# Fitting an antibody Fv to a charged surface on a putative gamma-glutamylcyclotransferase

This site posed a problem of mixed chemistry. Its loops and helices carried acidic side chains, arginines and histidines among small hydrophobic patches, so a binder had to cover the greasy parts without stranding a charge away from water. The target was a putative gamma-glutamylcyclotransferase from Actinomycetes.

Target sequence: MTHTATRLARPTSKPSGRLGQLSEDQEPLFVYGSLRFPEVLLALLDRVPANAPAQAQGWRVAALADYVYPALVPAPGTANGILLLGLTTQEWHVLDAFENEIYQLHCLSLDNNRSGWAYVCHSFVGVLPQDWDAKHFAEHELDSYVERCRIWRQRHESVRTDLGQAGSR

Starting Fv: VH: EVQLVQSGAEVKKPGASVKVSCKASGYIFTQYQMYWVRQAPGQGLEWIGEIDPKLGFTNFNEKFKSRATLTVDTSTSTAYLELSSLRSEDTAVYYCARGRRLAYWGQGTLVTVSS VL: DIQMTQSPSSLSASVGDRVTITCKASQNIKTYLAWFQQKPGKAPKGLIYSASNLDSGVPSRFSGSGSGTDFTLTISSLQPEDFATYYCQQYYIISRTFGQGTKVEIK

Modelled complex:
């Protein structure tokens, strides 16, 4: 699995890992939870990538007992989400750093003969029988969650700058 | 196993501040939000606020927002509640609890405010 | 804020009785409701989350039902260790609120 990437400064304490599975810089990412929202994408990436609705057969977007965001779990039926297109190498690194290390990247078969990578949790912590309620999240959790994303992004950019992104200076 | 161990009882005068600690073990501290709830003697439960231990981001019950401060120290897996400008009606047991469904609770810290 | 009203405020029952506690929300909270048990001098303990899901280690005699505004905790066959105060709690919005509690006394 080989991909061409723009050289990026990397934190010395955080080794490269699951992005090594990608073969190209702009592979599509299937998102099914908080990353479905333009406000979250703006906070993390400063733009909303090109995207389209997508479905993953054999998956369910499950509510979690202890989190406002969902898990993608195997189940009969389909999981609804969106497919993010044209992510740059840097954007992939930002999103990968944002995702908890308990997730793995899985390449999923999607509707209309498409495929996309998705962050899937190895260990399911408190997976509920109810599906994740995206409308409730948007109405009652999203504003707070976006502020968390903004704080995270600001700190992430601070660390990246400190660790050597400033080669021009 | 998940454990939340809180600091010992405190006696304070009106107008003072109190800082209650909650040391977590048995899980990855930054993966779950920490919640604070209090219970006045003979009374029900009252939510104070929550903190994201990775980011330090907080939400508060408006009743406490001007007087409560939530912090964490991730190097010691410890959460803190500080309540300032104490009044006698702040006499209560203060609990930390982990996770959105509040599945795991500390043992509680009695704070007594008396003149 | 969403107000949570429990009834009854207290009850007395015998071992083996079926006990029912109700909780009413001031607005639709879907199934974002939890139940807690608290014994004197102890921290609360989670019983039910998402209105009907039993927490780990909770005996099967406990059950929860309801959605929207009306919720019920049921103890199918009351045991001596079930003497406690029971609280419902909504987490539909960020500002969490608890019911006032229902004290269950064993005859």
């Amino acid at each position: 699995m080989t991909h061409t990437a723009t050289r990026l400064a990397r934190p010395t304490s955080k080794p490269s890992g699951r992005l090594g599975q990608l073969s190209e810089d702009q592979e599509p990412l299937f998102v099914y939870g908080s990353l479905r929202f333009p406000e979250v994408l703006l906070a993390l990436l400063d733009r909303v990538p090109a995207n389209a609705p997508a479905q993953a057969q054999g998956w369910r977007v499950a509510a979690l007992a202890d989190y406002v965001y969902p898990a993608l779990v195997p189940a009969p039926g389909t999981a609804n989400g969106i497919l993010l297109l044209g992510l740059t190498t840097q954007e992939w690194h930002v999103l990968d750093a944002f995702e908890n290390e308990i997730y793995q990247l899985h390449c999923l078969s999607l509707d209309n003969n498409r495929s996309g990578w998705a962050y899937v949790c190895h260990s399911f912590v408190g997976v509920l029988p109810q599906d994740w309620d995206a409308k409730h999240f948007a109405e009652h959790e999203l504003d707070s969650y976006v502020e968390r994303c903004r704080i995270w992004r600001q700190r992430h950019e601070s660390v990246r700058t400190d660790l050597g992104q400033a080669g021009s200076r | 196993e998940v454990q939340l161990v809180q600091s010992g009882a405190e006696v304070k005068k009106p107008g003072a501040s109190v800082k209650v600690s909650c040391k977590a073990s048995g899980y990855i501290f930054t993966q779950y939000q920490m919640y604070w709830v209090r219970q006045a003697p003979g009374q029900g439960l009252e939510w104070i606020g929550e903190i994201d231990p990775k980011l330090g981001f907080t939400n508060f019950n408006e009743k406490f927002k001007s007087r409560a401060t939530l912090t964490v120290d991730t190097s010691t897996s410890t959460a803190y509640l500080e309540l300032s400008s104490l009044r006698s009606e702040d006499t209560a047991v203060y609990y930390c609890a982990r996770g959105r469904r509040l599945a795991y609770w500390g043992q509680g810290t009695l704070v007594t405010v008396s003149s | 804020d969403i107000q949570m009203t429990q009834s009854p405020s207290s009850l007395s029952a015998s071992v083996g009785d079926r006990v029912t506690i109700t909780c009413k929300a001031s607005q639709n909270i879907k199934t974002y409701l939890a139940w807690f048990q608290q014994k004197p001098g102890k921290a609360p303990k989670g019983l039910i989350y998402s209105a009907s899901n039993l927490d780990s280690g909770v005996p099967s005699r406990f059950s929860g039902s309801g959605s929207g505004t009306d919720f019920t905790l049921t103890i199918s066959s009351l045991q001596p260790e079930d003497f406690a105060t029971y609280y419902c709690q909504q987490y539909y919005i960020i500002s969490r609120t608890f019911g006032q509690g229902t004290k269950v006394e064993i005859k």

All structures, and all verdicts on whether binding rose, fell or held, were computed rather than measured. Binder residues are marked VH or VL and numbered sequentially along each chain, and unmarked residues belong to the target. The starting Fv served as the first lead.

## Mutant 1

VL received Y to H at position 32 and N to F at position 53. The tyrosine had rested against H136 and hydrogen-bonded to it, while the asparagine lay against P129.

Against the target, this mutant was predicted to perform far worse than the current lead. No reliable binding geometry emerged. A shorter ring may have failed to reach H136, but the phenylalanine could also have contributed.

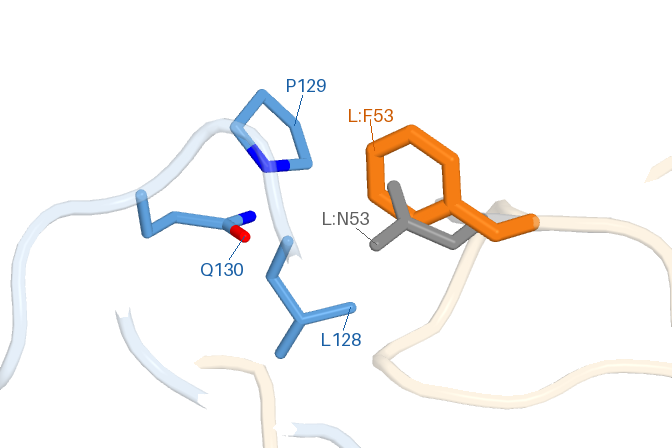
N to F at VL position 53 near L128, P129 and Q130, with the old side chain gray, the new one orange and target residues blue. Throughout, dashed lines are the polar contacts of just the one model drawn; a bond that most other predictions lack is treated as absent in the text.

## Mutant 2

VH received R to G at position 100 and R to L at position 101, both in CDR-H3. VH R100 had contacted D66 and V68 and formed a salt bridge with E141. VH R101 had touched A65 and paired with D66.

In the model, these mutations rendered the binder far less sticky, and they were dropped. Its placement was uncertain, but stripping both positive charges from a loop facing acidic residues was a plausible cause.

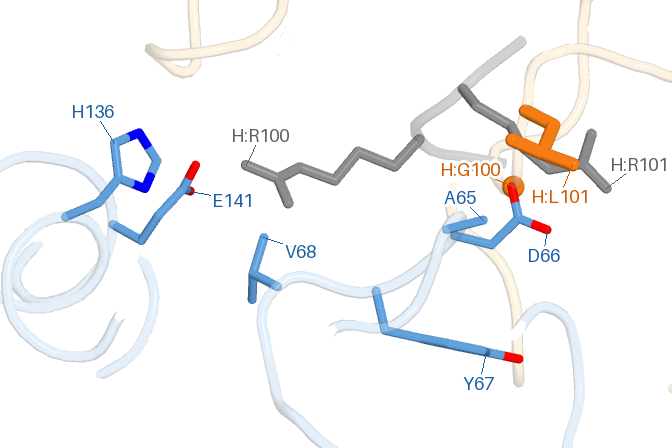
R to G at VH position 100 and R to L at 101, overlaid on the earlier pose near A65, D66, V68 and E141.

## Mutant 3

The binder was changed by G to S at VH position 56 and N to L at VL position 53. The glycine had made no lasting contact, and the asparagine had touched P129.

The predicted outcome for binding was an improvement, and this became the current lead. VH S56 only grazed R155, while VL L53 sat against P129. Leucine probably suited the nonpolar proline ring better than an amide did, although neither mutation was tested alone.

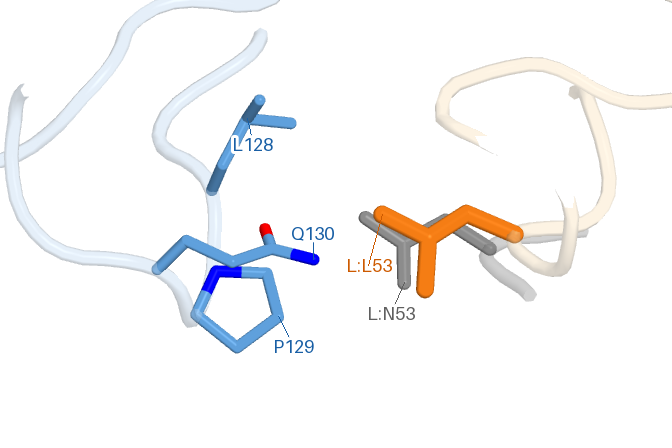
N to L at VL position 53, beside L128, P129 and Q130.

## Mutant 4

This mutant combined R to K at VH position 100 with Y to W at VL framework position 49. The arginine had lain along D66, Y67 and V68, bonding to D66 through its backbone and pairing with E141. The tyrosine had covered A65 and L128.

The pair was predicted to perform worse than the current lead and was set aside. VH K100 still held D66 but lost Y67, V68 and E141, and VL W49 kept only L128. Lysine preserved the charge but apparently lacked the reach of arginine, and losing A65 may have added to the cost.

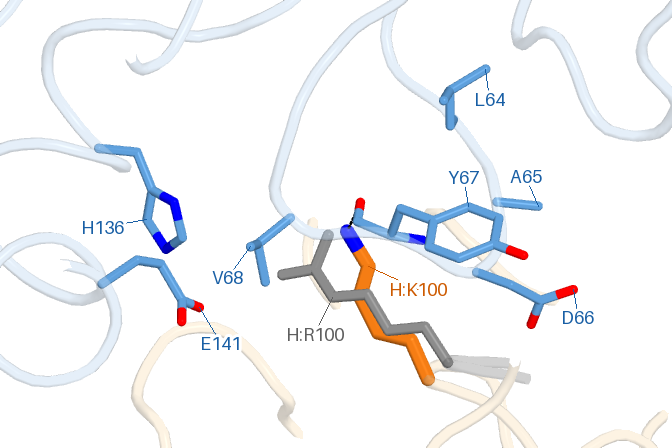
R to K at VH position 100, with D66, Y67, V68 and E141.

## Mutant 5

VH received Q to N at position 31 and F to K at position 57. The glutamine had touched I102 and made a backbone hydrogen bond to Y67. The phenylalanine had leaned on E147, R148 and I151.

As modelled, the mutations left the binder far less sticky, with no trustworthy pose, and neither was kept. A lysine beside R148 may have been repelled, though no contacts were available to confirm it.

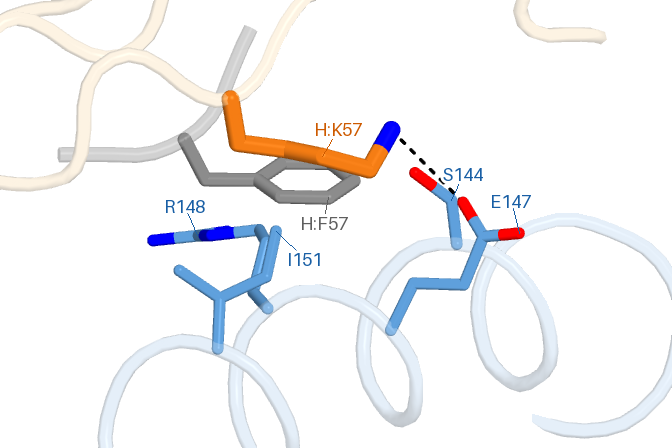
F to K at VH position 57, near S144, E147, R148 and I151.

## Mutant 6

The changes were F to A at VH position 57 and R to T at VH position 101. The ring had covered E147, R148 and I151. The arginine had touched A65 and held D66 through a salt bridge and a backbone hydrogen bond.

The computed result was an improvement in binding, making this the current lead. VH A57 just brushed R148 and I151, and VH T101 rested on A65. Next door, VH R100 gave up E141 and gained hydrogen bonds to the backbone of L64 and A65. A smaller neighbour may have let it settle into that loop, but with so much contact lost, the gain was not fully explained.

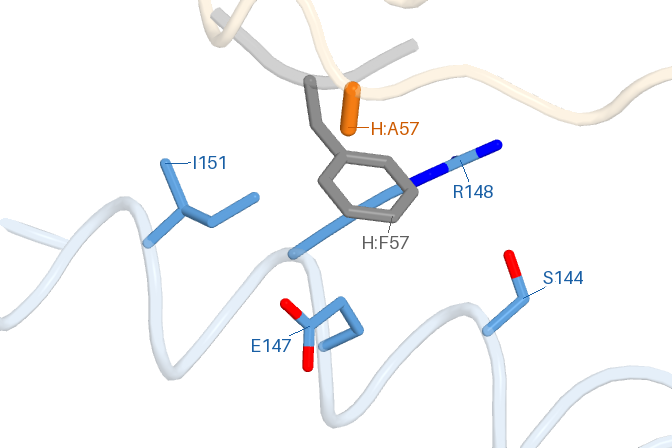
F to A at VH position 57, facing S144, E147, R148 and I151.

## Mutant 7

Here G to E at VH position 99 accompanied Y to T at VL position 92. The glycine had sat at the edge of D66. The tyrosine had nestled against H136 and H140, with a backbone hydrogen bond to H136.

Against the target, the mutant was expected to fare far worse than the current lead, and it could not be placed with confidence. Putting a carboxylate near D66 and removing a ring from the histidines were both plausible liabilities.

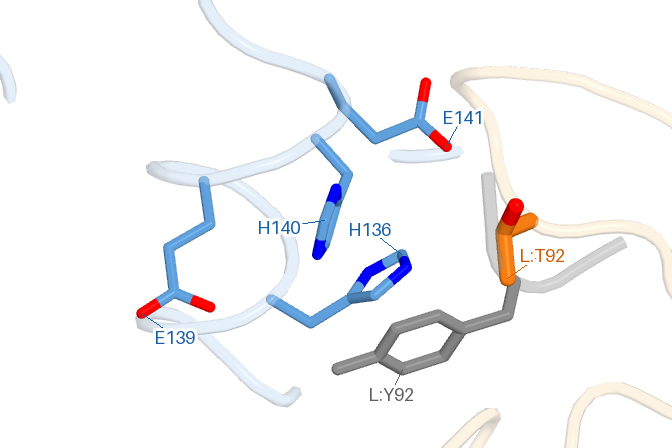
Y to T at VL position 92, overlaid on the earlier pose near H136, E139, H140 and E141.

## Mutant 8

T to S at VH position 101 was paired with Y to T at VL position 92. The old threonine had contacted A65, and the tyrosine H136 and H140.

These mutations made the binder far less sticky in the prediction, again without a dependable pose. Since serine removed only a methyl group, suspicion fell on the loss of VL Y92, shared with mutant 7 but never isolated.

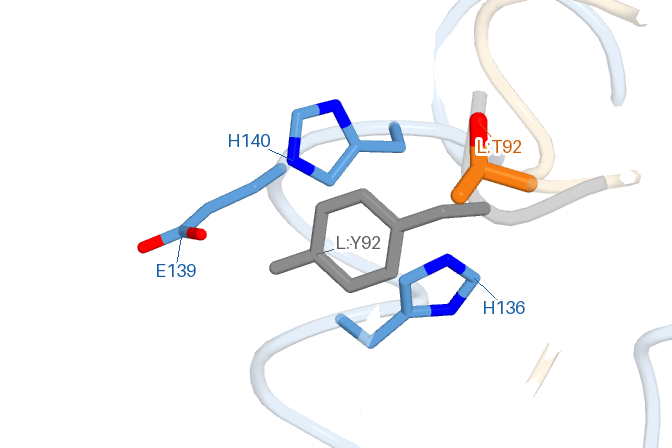
Y to T at VL position 92, superimposed on the earlier pose beside H136, E139 and H140.

## Mutant 9

VH was changed by Q to E at position 31 and L to R at position 55. The glutamine's backbone had bonded to Y67. The leucine had lain against R148 and W152, its backbone bonding to R155.

The predicted outcome was a steep decline in binding, so the current lead stood. VH E31 kept the Y67 bond and added one to N100, while VH R55 contacted F98, R148 and W152. The Fv shifted, losing the backbone bonds from VH positions 54 and 55 to R155 and from VH R100 to D66. A long cation beside the target's arginines may have forced that movement.

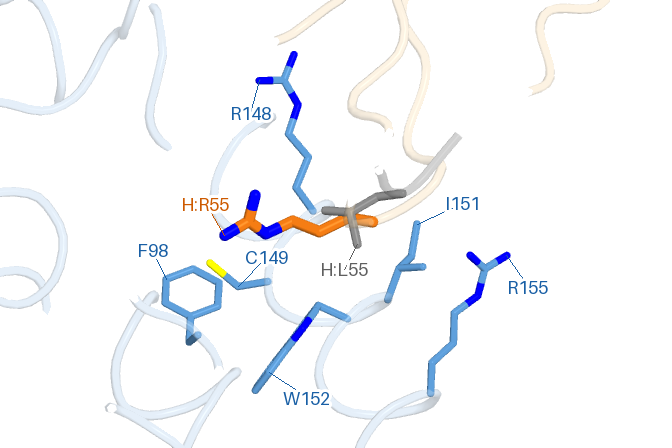
L to R at VH position 55, among F98, R148, W152 and R155.

## Mutant 10

VH received Q to N at position 31 and L to I at position 55. The glutamine had engaged Y67, and the leucine R148, W152 and R155.

This mutant was computed to perform worse than the current lead. Both positions kept their backbone bonds, and VH I55 touched I151 as well as R148 and W152. Farther away, VH R100 lost its bonds to L64 and A65. The local contacts did not explain the decline.

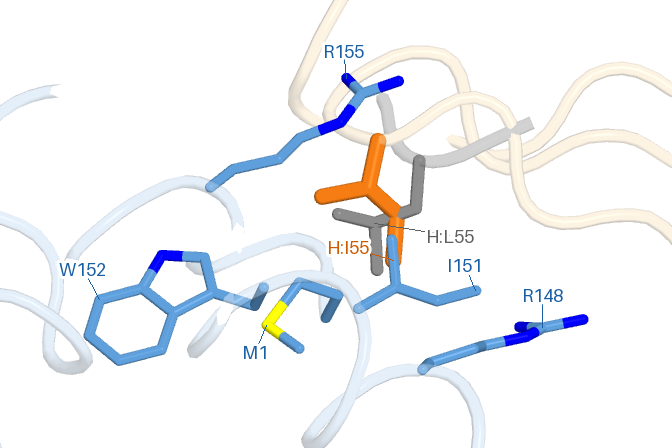
L to I at VH position 55, with R148, I151, W152 and R155.

## Mutant 11

The mutations were R to K at VH position 100 and L to F at VL position 53. The arginine had bonded to the backbone of L64, A65 and Y67, contacted D66 and V68, and held D66 through its own backbone. The leucine had covered P129.

The modelled binder became far less sticky, and the pair was discarded. VH K100 still bonded to L64 and Y67 but no longer to A65 or D66, while VL F53 stayed on P129. New links from VH Q31 to N100 and VH R98 to D66 did not compensate. Lysine probably could not reproduce the broad hydrogen bonding of a guanidinium group, although VL F53 had also appeared in the unsuccessful mutant 1.

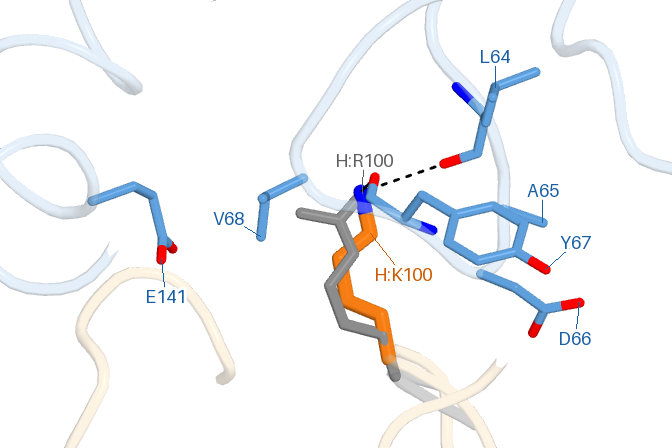
R to K at VH position 100, beside target residues L64 through V68 and E141.

## Mutant 12

The binder took Y to I at VH position 32 and Y to N at VL position 32. The VH tyrosine had touched D66, and the VL tyrosine had contacted and hydrogen-bonded to H136.

The expected outcome for binding was a decline, and neither change was retained. VH I32 still met D66, but VL N32 scarcely reached H136, and VH R100 lost its bonds to L64 and A65. Together with mutant 1, this suggested that H136 favored the length and hydroxyl of tyrosine.

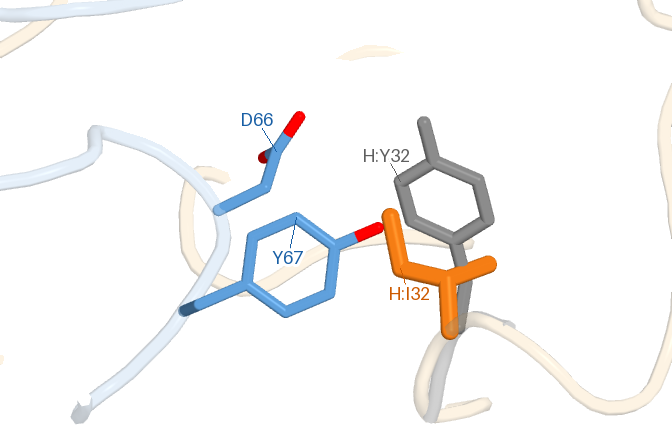
Y to I at VH position 32, next to D66 and Y67.

## Mutant 13

VH received G to T at position 99 and T to I at position 101. The glycine had skimmed D66, and the threonine had rested on A65.

The mutant was predicted to perform far worse than the current lead and gave no credible pose. Extra bulk flanking VH R100 may have distorted the loop. As in mutant 7, the glycine's small size or backbone freedom could have been missed.

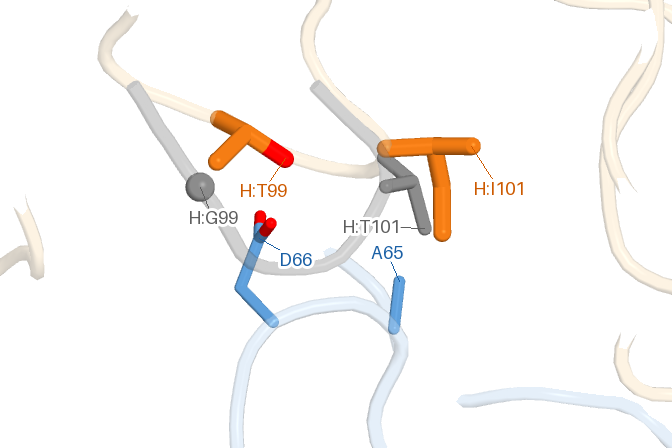
G to T at VH position 99 and T to I at 101, overlaid on the earlier pose near A65 and D66.

## Mutant 14

VH received Q to K at position 31 and Q to D at position 33. VH Q31 had made a backbone bond to Y67, and VH Q33 had hydrogen-bonded to R148.

In the model, the pair rendered the binder stickier, and it became the current lead. VH K31 kept the Y67 bond and added one to N100. VH D33 formed a salt bridge with R148, which VH D52 now touched too, while VH R100 released the L64 and A65 backbone. Giving R148 a charged partner probably helped, though the lysine may have shared the credit.

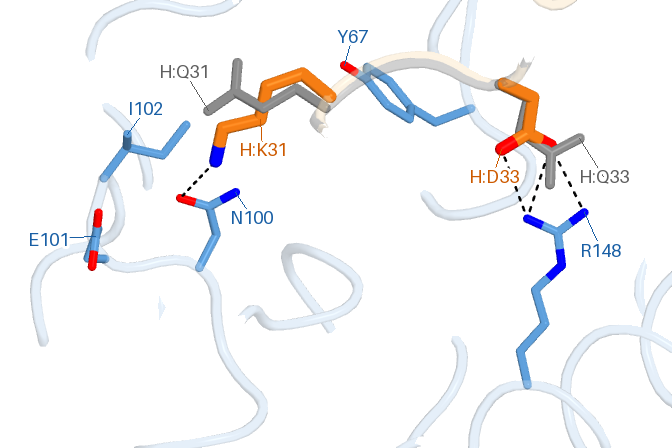
Q to K at VH position 31 and Q to D at 33, with Y67, N100, I102 and R148.

## What the target wants from a binder

Mutant 14 was the best design overall, with a confidently modelled interface and far better predicted binding than the start. It carried the mutations from mutants 3, 6 and 14.

Final Fv: VH: EVQLVQSGAEVKKPGASVKVSCKASGYIFTKYDMYWVRQAPGQGLEWIGEIDPKLSATNFNEKFKSRATLTVDTSTSTAYLELSSLRSEDTAVYYCARGRTLAYWGQGTLVTVSS VL: DIQMTQSPSSLSASVGDRVTITCKASQNIKTYLAWFQQKPGKAPKGLIYSASLLDSGVPSRFSGSGSGTDFTLTISSLQPEDFATYYCQQYYIISRTFGQGTKVEIK

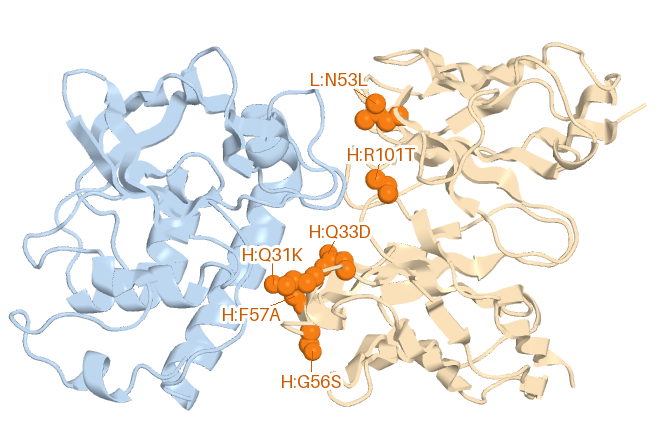
The final complex, with the target pale blue, the binder pale orange and side chains that differ from the start as orange spheres.

The predictions favored acids around R148, which finally formed salt bridges with VH D33, E50 and D52. Nearby, they favored leucine at VH 55 against W152 and accepted a small residue at VH 57. Along the D66 loop, they preferred arginine at VH 100, which again paired with E141 in the final model, flanked by glycine at VH 99 and threonine at VH 101. Lysine at VH 31 offered a long hydrogen-bond donor to N100.

On VL, the models favored tyrosines at positions 32 and 92 for the H136 and H140 patch, tyrosine at 49 across A65 and L128, and leucine at 53 against P129.

The changes to avoid, on these predictions, were positive charge at VH 55 or 57, a side chain at VH 99, lysine at VH 100, phenylalanine at VL 53 and loss of those VL tyrosines. Because every mutation came with a partner, each single-position preference remained an inference.